# Reshaping a nanobody against a PemK/MazF family toxin

The surface this nanobody covers is largely helical, with acidic side chains set among hydrophobic ones, bordered by loops and a short stretch of strand. It belongs to a type II toxin-antitoxin system PemK/MazF family toxin from Gracilibacillus.

Target sequence: MYQPCSGDIVLLEVETDSWHQPKKQQYLLIISNNTFHEYVEMAVVCPIVQGGSDSPVHINCAEQTNTNGVIYCEQVKTIDLKTRSLQFVEKVPQDLLDDARDILYGIIEKEE

Starting nanobody: EVQLVESGGGLVQPGGSLRLSCVGSGRLRYANSVGWYRQAPGQEPEFLARISWLGGTKYADSVKGRFTISRDLAKSTVYLQMDYLKPEDTAVYYCNAIRRARRSEAWGQGTQVTVSS

A model of the two together, with the target as the first chain:
């Protein structure tokens, strides 16, 4: 069974409320640390959008990962590890993880 | 590690203007903030201005209205526009970048600004 780690790109199958809709898949970057995952059995993640746009709050993964796309750090969210099925895709370079974490610091830091 | 290089300093007459540049290597666009400081001989370092990664700015009262911090993310450059310069502005000017995820703080080597007749 996969155990989530900081800097992993994972694939999440998103359950729908409607039996008429096919299951959706979403690429996510795990930005939370492993101690957090174990303590509350949740992960903090940012979605990776294929064909996404440039922005100060986005990170283009091109040429840094095999999962081409754009990390949308402003769409940070949590997922429940007890009830979700995650598939490991790849681990990102540390520099990319650090960039994402710096954007999140900037989002939540106290303003002057 | 981010390396910073300041430029644009020099000799200027009172009332004149200069624009300082702080050019960063690597991933400067993801720094939490970039700031400018100055130090004259025998004095404590003085904070001047800081720009956050989304563009929010802060200025020391001593330079507010005369100095303007700005950035060009495509060029990995942060600028300090200095107007109405006074002899009291004579100092070495330093830029500084903060990366929180790496717990690092990078400083440039400084650029001399001299305001005199």
């Amino acid at each position: 069974m996969y155990q989530p780690c900081s800097g992993d790109i994972v694939l999440l199958e998103v359950e729908t409320d409607s039996w008429h809709q096919p299951k959706k898949q979403q690429y996510l970057l795990i930005i939370s640390n492993n101690t957090f995952h174990e303590y509350v059995e949740m992960a903090v993640v940012c979605p990776i959008v294929q064909g996404g746009s440039d922005s100060p709050v986005h990170i283009n993964c091109a040429e840094q990962t095999n999962t081409n796309g754009v990390i949308y750090c402003e769409q940070v969210k949590t997922i429940d590890l007890k009830t979700r099925s995650l598939q490991f895709v790849e681990k990102v370079p540390q520099d990319l993880l650090d960039d994402a974490r710096d954007i999140l610091y900037g989002i939540i830091e106290k303003e002057e | 590690e981010v390396q910073l290089v300041e430029s644009g300093g020099g000799l200027v007459q009172p009332g004149g203007s200069l624009r300082l540049s702080c050019v960063g290597s690597g991933r400067l666009r993801y720094a939490n903030s970039v700031g400018w400081y100055r130090q004259a001989p025998g004095q404590e370092p003085e904070f001047l201005a800081r720009i956050s990664w989304l563009g929010g700015t802060k200025y020391a009262d001593s330079v507010k209205g005369r100095f303007t911090i700005s950035r060009d993310l495509a060029k990995s450059t942060v600028y300090l526009q200095m107007d109405y310069l006074k002899p009291e502005d004579t100092a070495v000017y330093y830029c500084n970048a903060i990366r929180r995820a790496r717990r690092s703080e990078a400083w440039g080597q400084g650029t001399q600004v001299t305001v005199s007749s």

All structures and binding changes here are computer predictions, not laboratory measurements. Residues are numbered sequentially along each chain, not by an antibody scheme. Every substitution is in the nanobody, and each mutant is compared with the parent, the best design so far.

## 1. Does Y30D + R99L help or hurt?

Result: It hurts predicted binding badly.

In the parent, CDR1's Tyr30 rests against the target's Ile59, Asp99 and Ile103, while CDR3's Arg99 forms salt bridges with the target's Asp99 and Asp102. The mutant has no reliable placement. Adding negative charge and removing positive charge probably suits this acidic surface poorly.

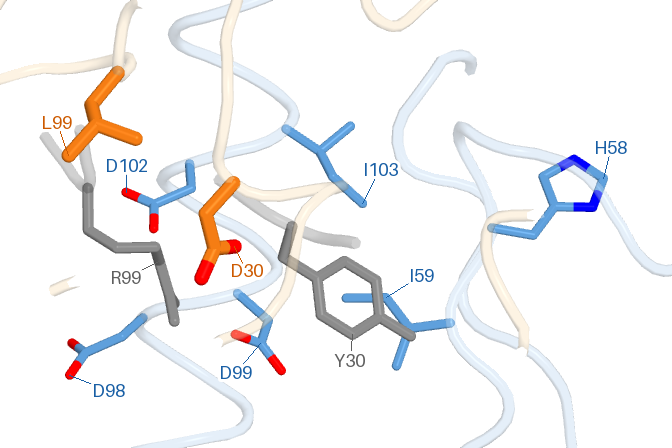
Y30D + R99L near the target's Ile59, Asp99, Asp102 and Ile103, with old side chains gray, new ones orange and target residues blue. These views use one predicted model apiece and draw its polar contacts as dashes; the text follows the consensus of the predictions, so the two can differ.

## 2. How does W53Y + A101D look for binding?

Result: Poor; predicted binding deteriorates.

CDR2's Trp53 covers the target's Val57, Ile103, Gly106 and Ile107. CDR3's Ala101 touches the target's Asp98 and hydrogen-bonds through its backbone to Asp102. The mutant's pose is uncertain, but an aspartate beside those acids would plausibly be repelled.

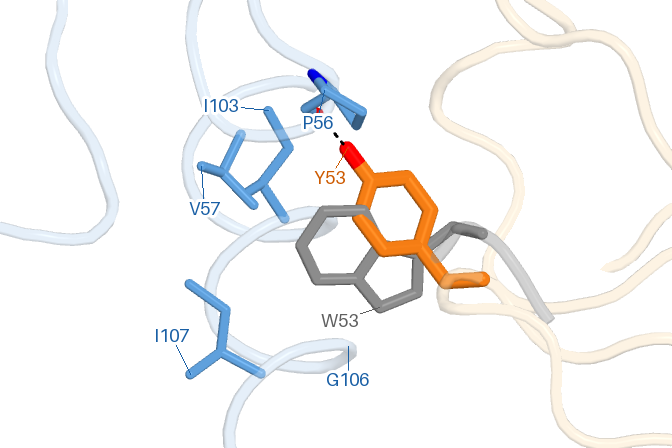
W53Y near the target's Val57, Ile103, Gly106 and Ile107.

## 3. Is S33Y + W53L harmful or helpful?

Result: Very helpful, the prediction suggests.

CDR1's Ser33 makes no lasting contact, whereas Tyr33 lies against the target's Glu109 and hydrogen-bonds to it. Leu53 gives up tryptophan's broad footprint and its hydrogen bond to the target's Gly106 backbone, settling on Asp102 and Ile103. The binder's Tyr30 also gains a hydrogen bond to the target's His58 backbone. Longer reach at 33 and less bulk at 53 may both contribute. This mutant becomes the parent.

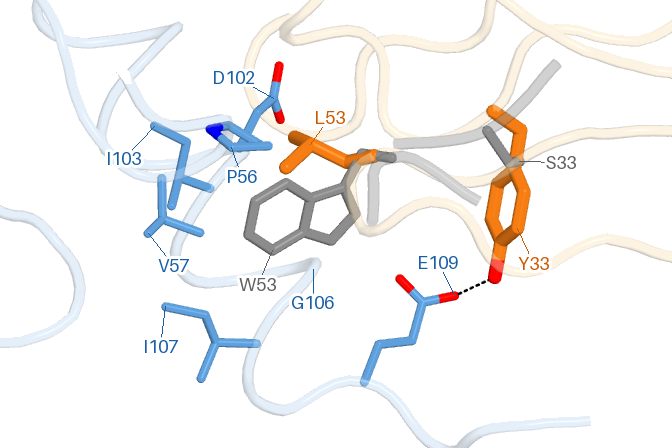
S33Y + W53L near the target's Asp102, Ile103, Gly106 and Glu109.

## 4. Does N32F + R100K help or hurt?

Result: It hurts modelled binding.

CDR1's Asn32 hydrogen-bonds to the backbone of the target's Asp102. Phe32 cannot, and lies instead against Tyr105, Gly106 and Glu109. In CDR3, Lys100 keeps arginine's salt bridge to the target's Glu109, though it and the binder's Tyr33 stop packing there. The new ring may crowd its neighbors.

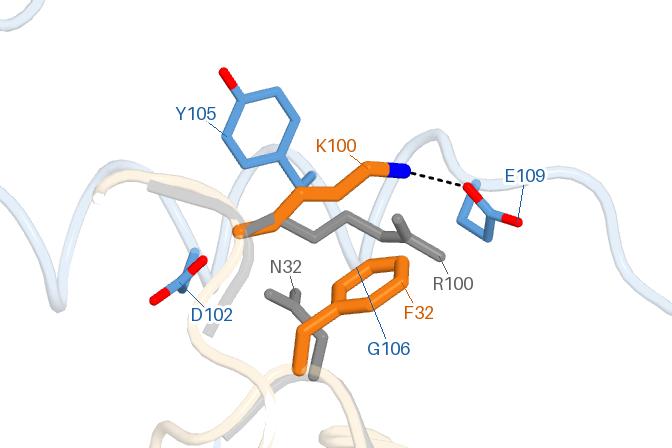
N32F + R100K near the target's Asp102, Tyr105, Gly106 and Glu109.

## 5. How does Y33I + L54I look for binding?

Result: Poor; binding is expected to weaken.

Ile33 has no polar group and loses tyrosine's hold on the target's Glu109. CDR2's Leu54 sits on the target's Gly106, whereas Ile54 only grazes Gly106 and Val57. Either loss could matter.

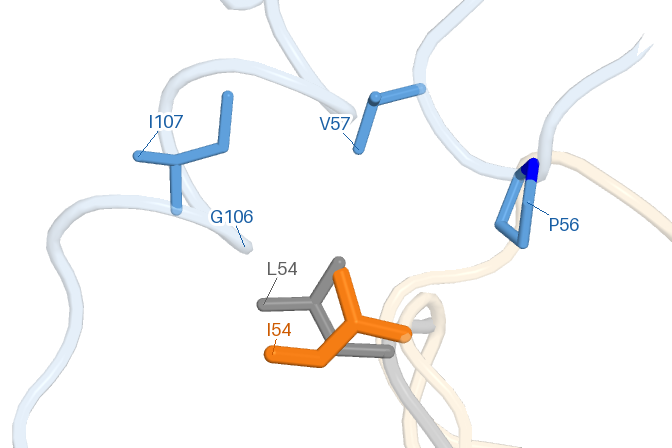
L54I near the target's Val57 and Gly106.

## 6. Is Y33R + R100Y harmful or helpful?

Result: Helpful, by the prediction.

Arg33 replaces tyrosine's hydrogen bond with salt bridges to the target's Glu109 and Glu112. Tyr100 surrenders arginine's bridge to Glu109 but keeps the backbone hydrogen bond to the target's Asp102 and the packing on Tyr105. The positive charge has effectively moved to where it reaches both glutamates, a likely source of the gain. This mutant becomes the parent.

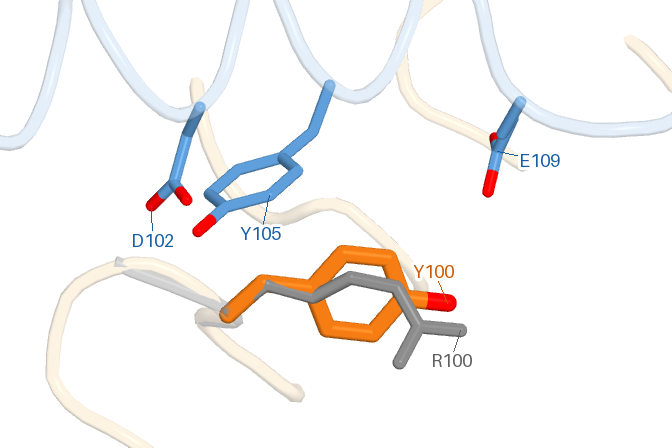
R100Y near the target's Asp102, Tyr105 and Glu109.

## 7. Does R29L + L54R help or hurt?

Result: It hurts predicted binding severely.

CDR1's Arg29 pairs with the target's Asp54 and hydrogen-bonds to the Ser55 backbone, neither of which a leucine side chain can do. Arg54 brings charge to the nonpolar patch around the target's Gly106. With no dependable pose for the mutant, both explanations remain tentative.

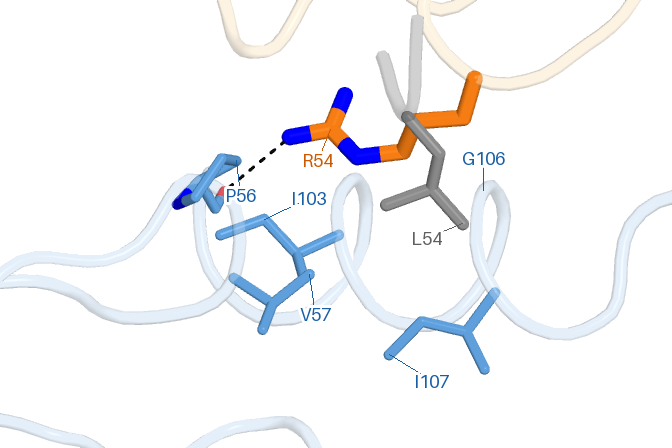
L54R near the target's Val57, Ile103, Gly106 and Ile107.

## 8. How does R50H + A101Q look for binding?

Result: Poor; computed binding declines.

In CDR2, His50 reduces arginine's salt bridge with the target's Glu112 to a hydrogen bond and packing. Gln101 touches more of the target than alanine, adding Arg101. However, the binder's Tyr100 loses its backbone hydrogen bond, and its Arg102 loses a salt bridge to the target's Asp98. The larger side chain may displace CDR3.

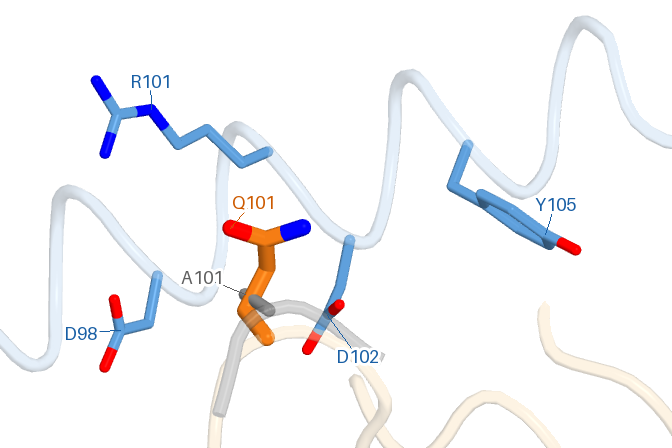
A101Q near the target's Asp98, Arg101 and Asp102.

## 9. Is L53Y + R99F harmful or helpful?

Result: Very harmful, in the model.

Tyr53 keeps leucine's contact with the target's Ile103, trades Asp102 for Gly106 and hydrogen-bonds to the Pro56 backbone. Phe99 merely brushes the target's Asp102, forfeiting arginine's salt bridges, and CDR1 loses hydrogen bonds too. As in mutant 1, the missing charge is a reasonable suspect.

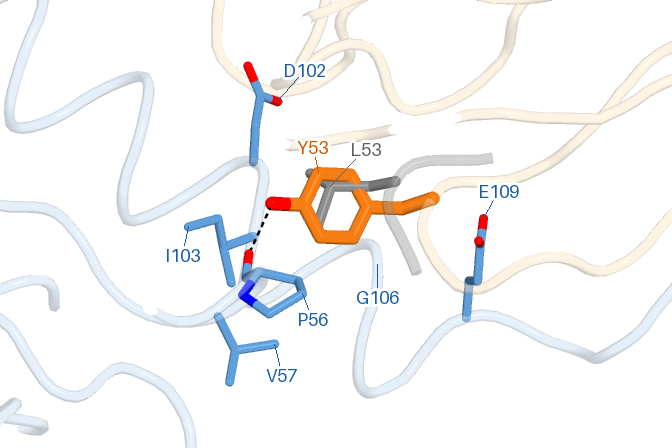
L53Y near the target's Pro56, Asp102, Ile103 and Gly106.

## 10. Does R27L + R29H help or hurt?

Result: It hurts, according to the prediction.

CDR1's Arg27 forms salt bridges with the target's Asp95 and Asp99 and a hydrogen bond with Gln64, while the binder's Arg29 holds the target's Asp54. Neither replacement keeps a steady contact, probably because both are shorter and largely uncharged.

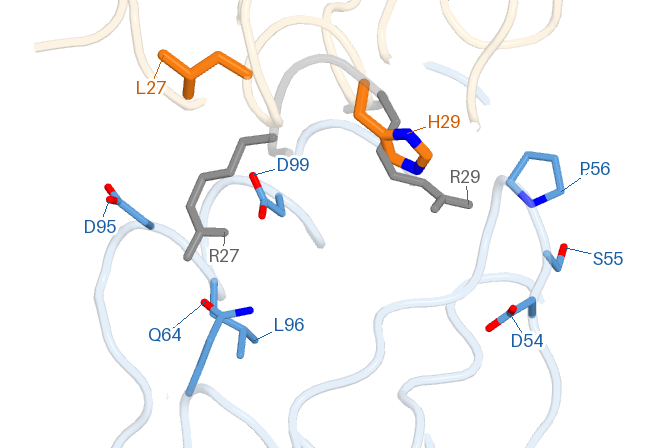
R27L + R29H near the target's Asp54, Gln64, Asp95 and Asp99.

## 11. How does L28F + R33F look for binding?

Result: Very poor; predicted binding falls sharply.

CDR1 position 28 has no lasting target contact with either side chain. Phe33 loses arginine's salt bridges to the target's Glu109 and Glu112 and scarcely reaches Glu109. That is the likelier cause, although Phe28 could alter the loop's shape.

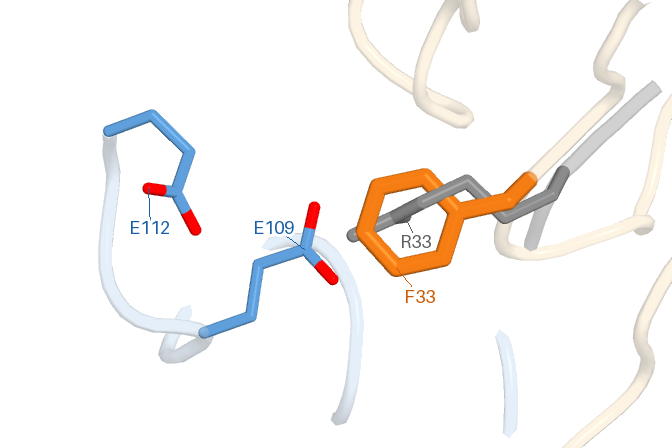
R33F near the target's Glu109 and Glu112.

## 12. Is R29I + Y100R harmful or helpful?

Result: Harmful, as modelled.

Arg100 keeps tyrosine's contacts and restores the salt bridge to the target's Glu109. But Ile29 lets go of the target's Asp54 and Ser55, and the binder's Arg27 loses the target's Asp95. The CDR1 losses seem to outweigh any benefit in CDR3.

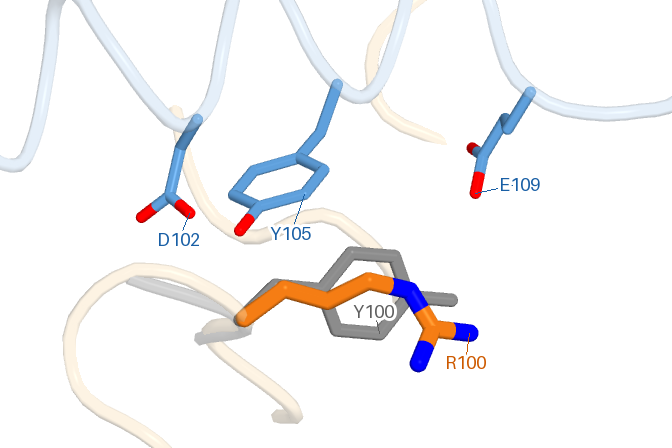
Y100R near the target's Asp102, Tyr105 and Glu109.

## 13. Does R29G + L54W help or hurt?

Result: It hurts computed binding greatly.

Trp54 spreads beyond leucine's spot on the target's Gly106 to Pro56, Val57, Ile103 and Ile107, and hydrogen-bonds to the Gly106 backbone. Gly29 loses arginine's contacts and may loosen CDR1, where Tyr30's hydrogen bond disappears. A wider hydrophobic footprint does not rescue this pair.

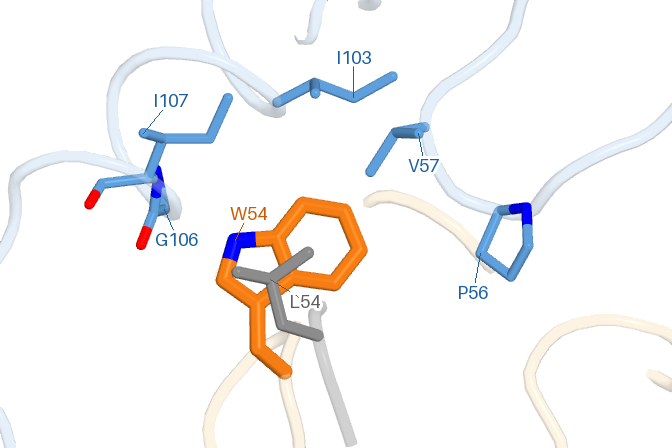
L54W near the target's Pro56, Val57, Ile103, Gly106 and Ile107.

## 14. How does Y100D + R102H look for binding?

Result: Poor; modelled binding worsens.

Asp100 retains tyrosine's contacts but puts negative charge close to the target's Glu109. His102 still touches the target's Asp98, without arginine's salt bridge, and the binder's Arg33 loses its bridge to the target's Glu112. Both substitutions probably weaken the charge match.

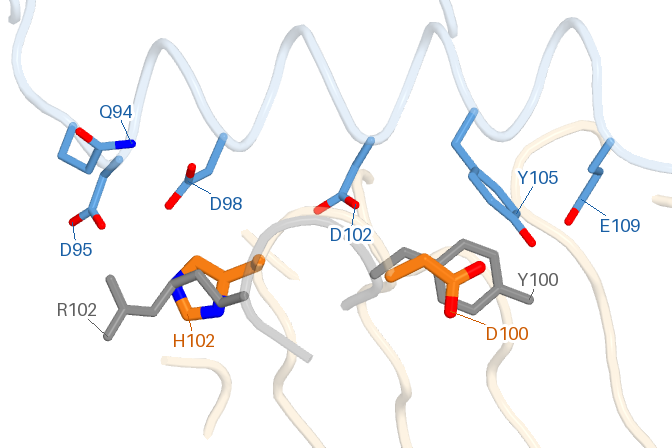
Y100D + R102H near the target's Asp98, Asp102, Tyr105 and Glu109.

## 15. Is R33Y + A101Q harmful or helpful?

Result: Very harmful, by the prediction.

Tyr33 hydrogen-bonds to the target's Glu109 but cannot replace arginine's salt bridges. With Gln101, the binder's Tyr100 and Arg102 lose the same polar contacts as in mutant 8. That repetition strengthens the inference that glutamine disturbs CDR3.

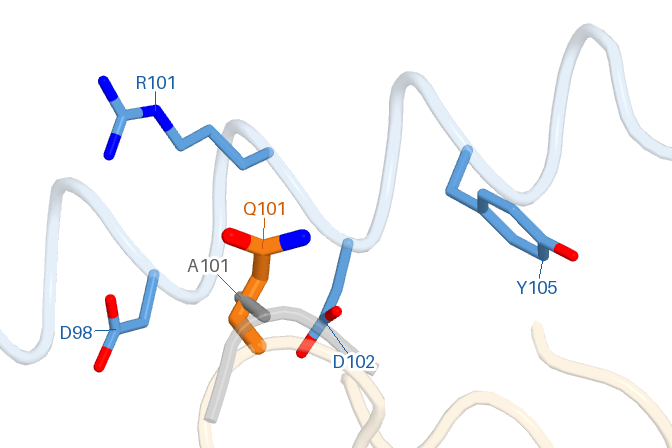
A101Q near the target's Asp98, Arg101 and Asp102.

## 16. Does R99N + A101N help or hurt?

Result: It hurts predicted binding heavily.

Asn99 hydrogen-bonds to the target's Asp102 in place of arginine's salt bridges to Asp99 and Asp102. Asn101 adds a hydrogen bond to the target's Asp98. The binder's Arg102 picks up new salt bridges, but its Asn32, Leu53 and Leu54 lose packing. The new contacts apparently cannot compensate.

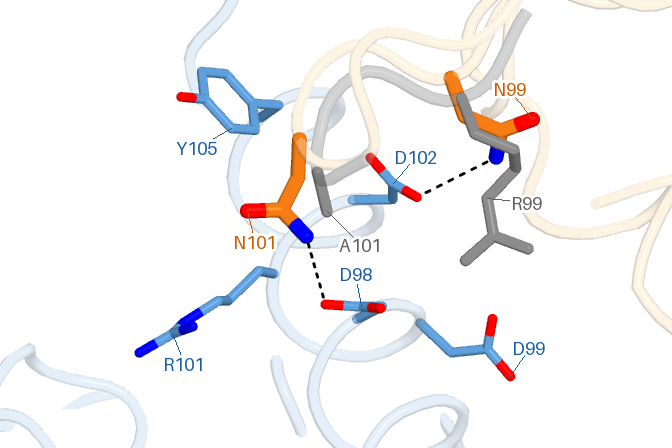
R99N + A101N near the target's Asp98, Asp99, Arg101 and Asp102.

## 17. How does Y30H + R33Y look for binding?

Result: Very poor; expected binding drops steeply.

His30 keeps the hydrogen bond to the target's His58 backbone but loses tyrosine's packing on Ile59. Tyr33 again reaches the target's Glu109 without a charge. The binder's Arg27 and Arg50 also lose salt bridges, to the target's Asp95 and Glu112 respectively, suggesting a looser fit across the site.

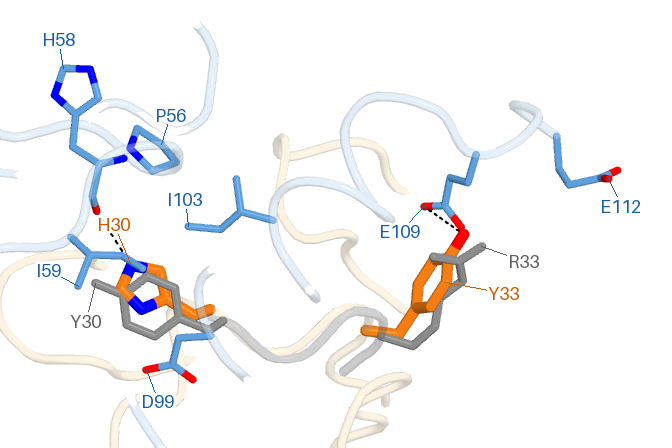
Y30H + R33Y near the target's His58, Ile59, Glu109 and Glu112.

## What this target wants from a binder

The best design is mutant 6, carrying S33R + W53L + R100Y relative to the start. It is predicted to bind far better, with a confidently modelled interface.

Final nanobody: EVQLVESGGGLVQPGGSLRLSCVGSGRLRYANRVGWYRQAPGQEPEFLARISLLGGTKYADSVKGRFTISRDLAKSTVYLQMDYLKPEDTAVYYCNAIRYARRSEAWGQGTQVTVSS

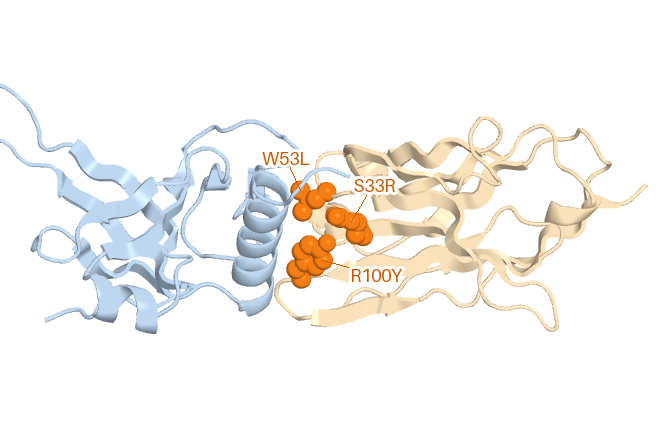
The final complex, with the target pale blue, the binder pale orange and side chains that differ from the start as orange spheres.

Substitutions come in pairs throughout, so each position's role is an inference. The predictions favor long, positively charged side chains facing the target's acids. In the binder, Arg27 meets Asp95 and Asp99, Arg29 meets Asp54, Arg33 meets Glu109 and Glu112, Arg50 meets Glu112, Arg99 meets Asp99 and Asp102, and Arg102 meets Asp98.

Between these charges, they favor a close fit. The binder's Tyr30 covers the target's Ile59 and Ile103, and its Tyr100 rests on Tyr105. Its Leu53 and Leu54 suit the surface around the target's Ile103 and Gly106, while its compact Asn32 and Ala101 hydrogen-bond to the target's Asp102.

The predictions argue against removing those arginines, placing aspartate at binder positions 30, 100 or 101, or adding bulk at 32, 53, 54 or 101. Extra contact at one position is worth little if neighboring salt bridges and hydrogen bonds are lost.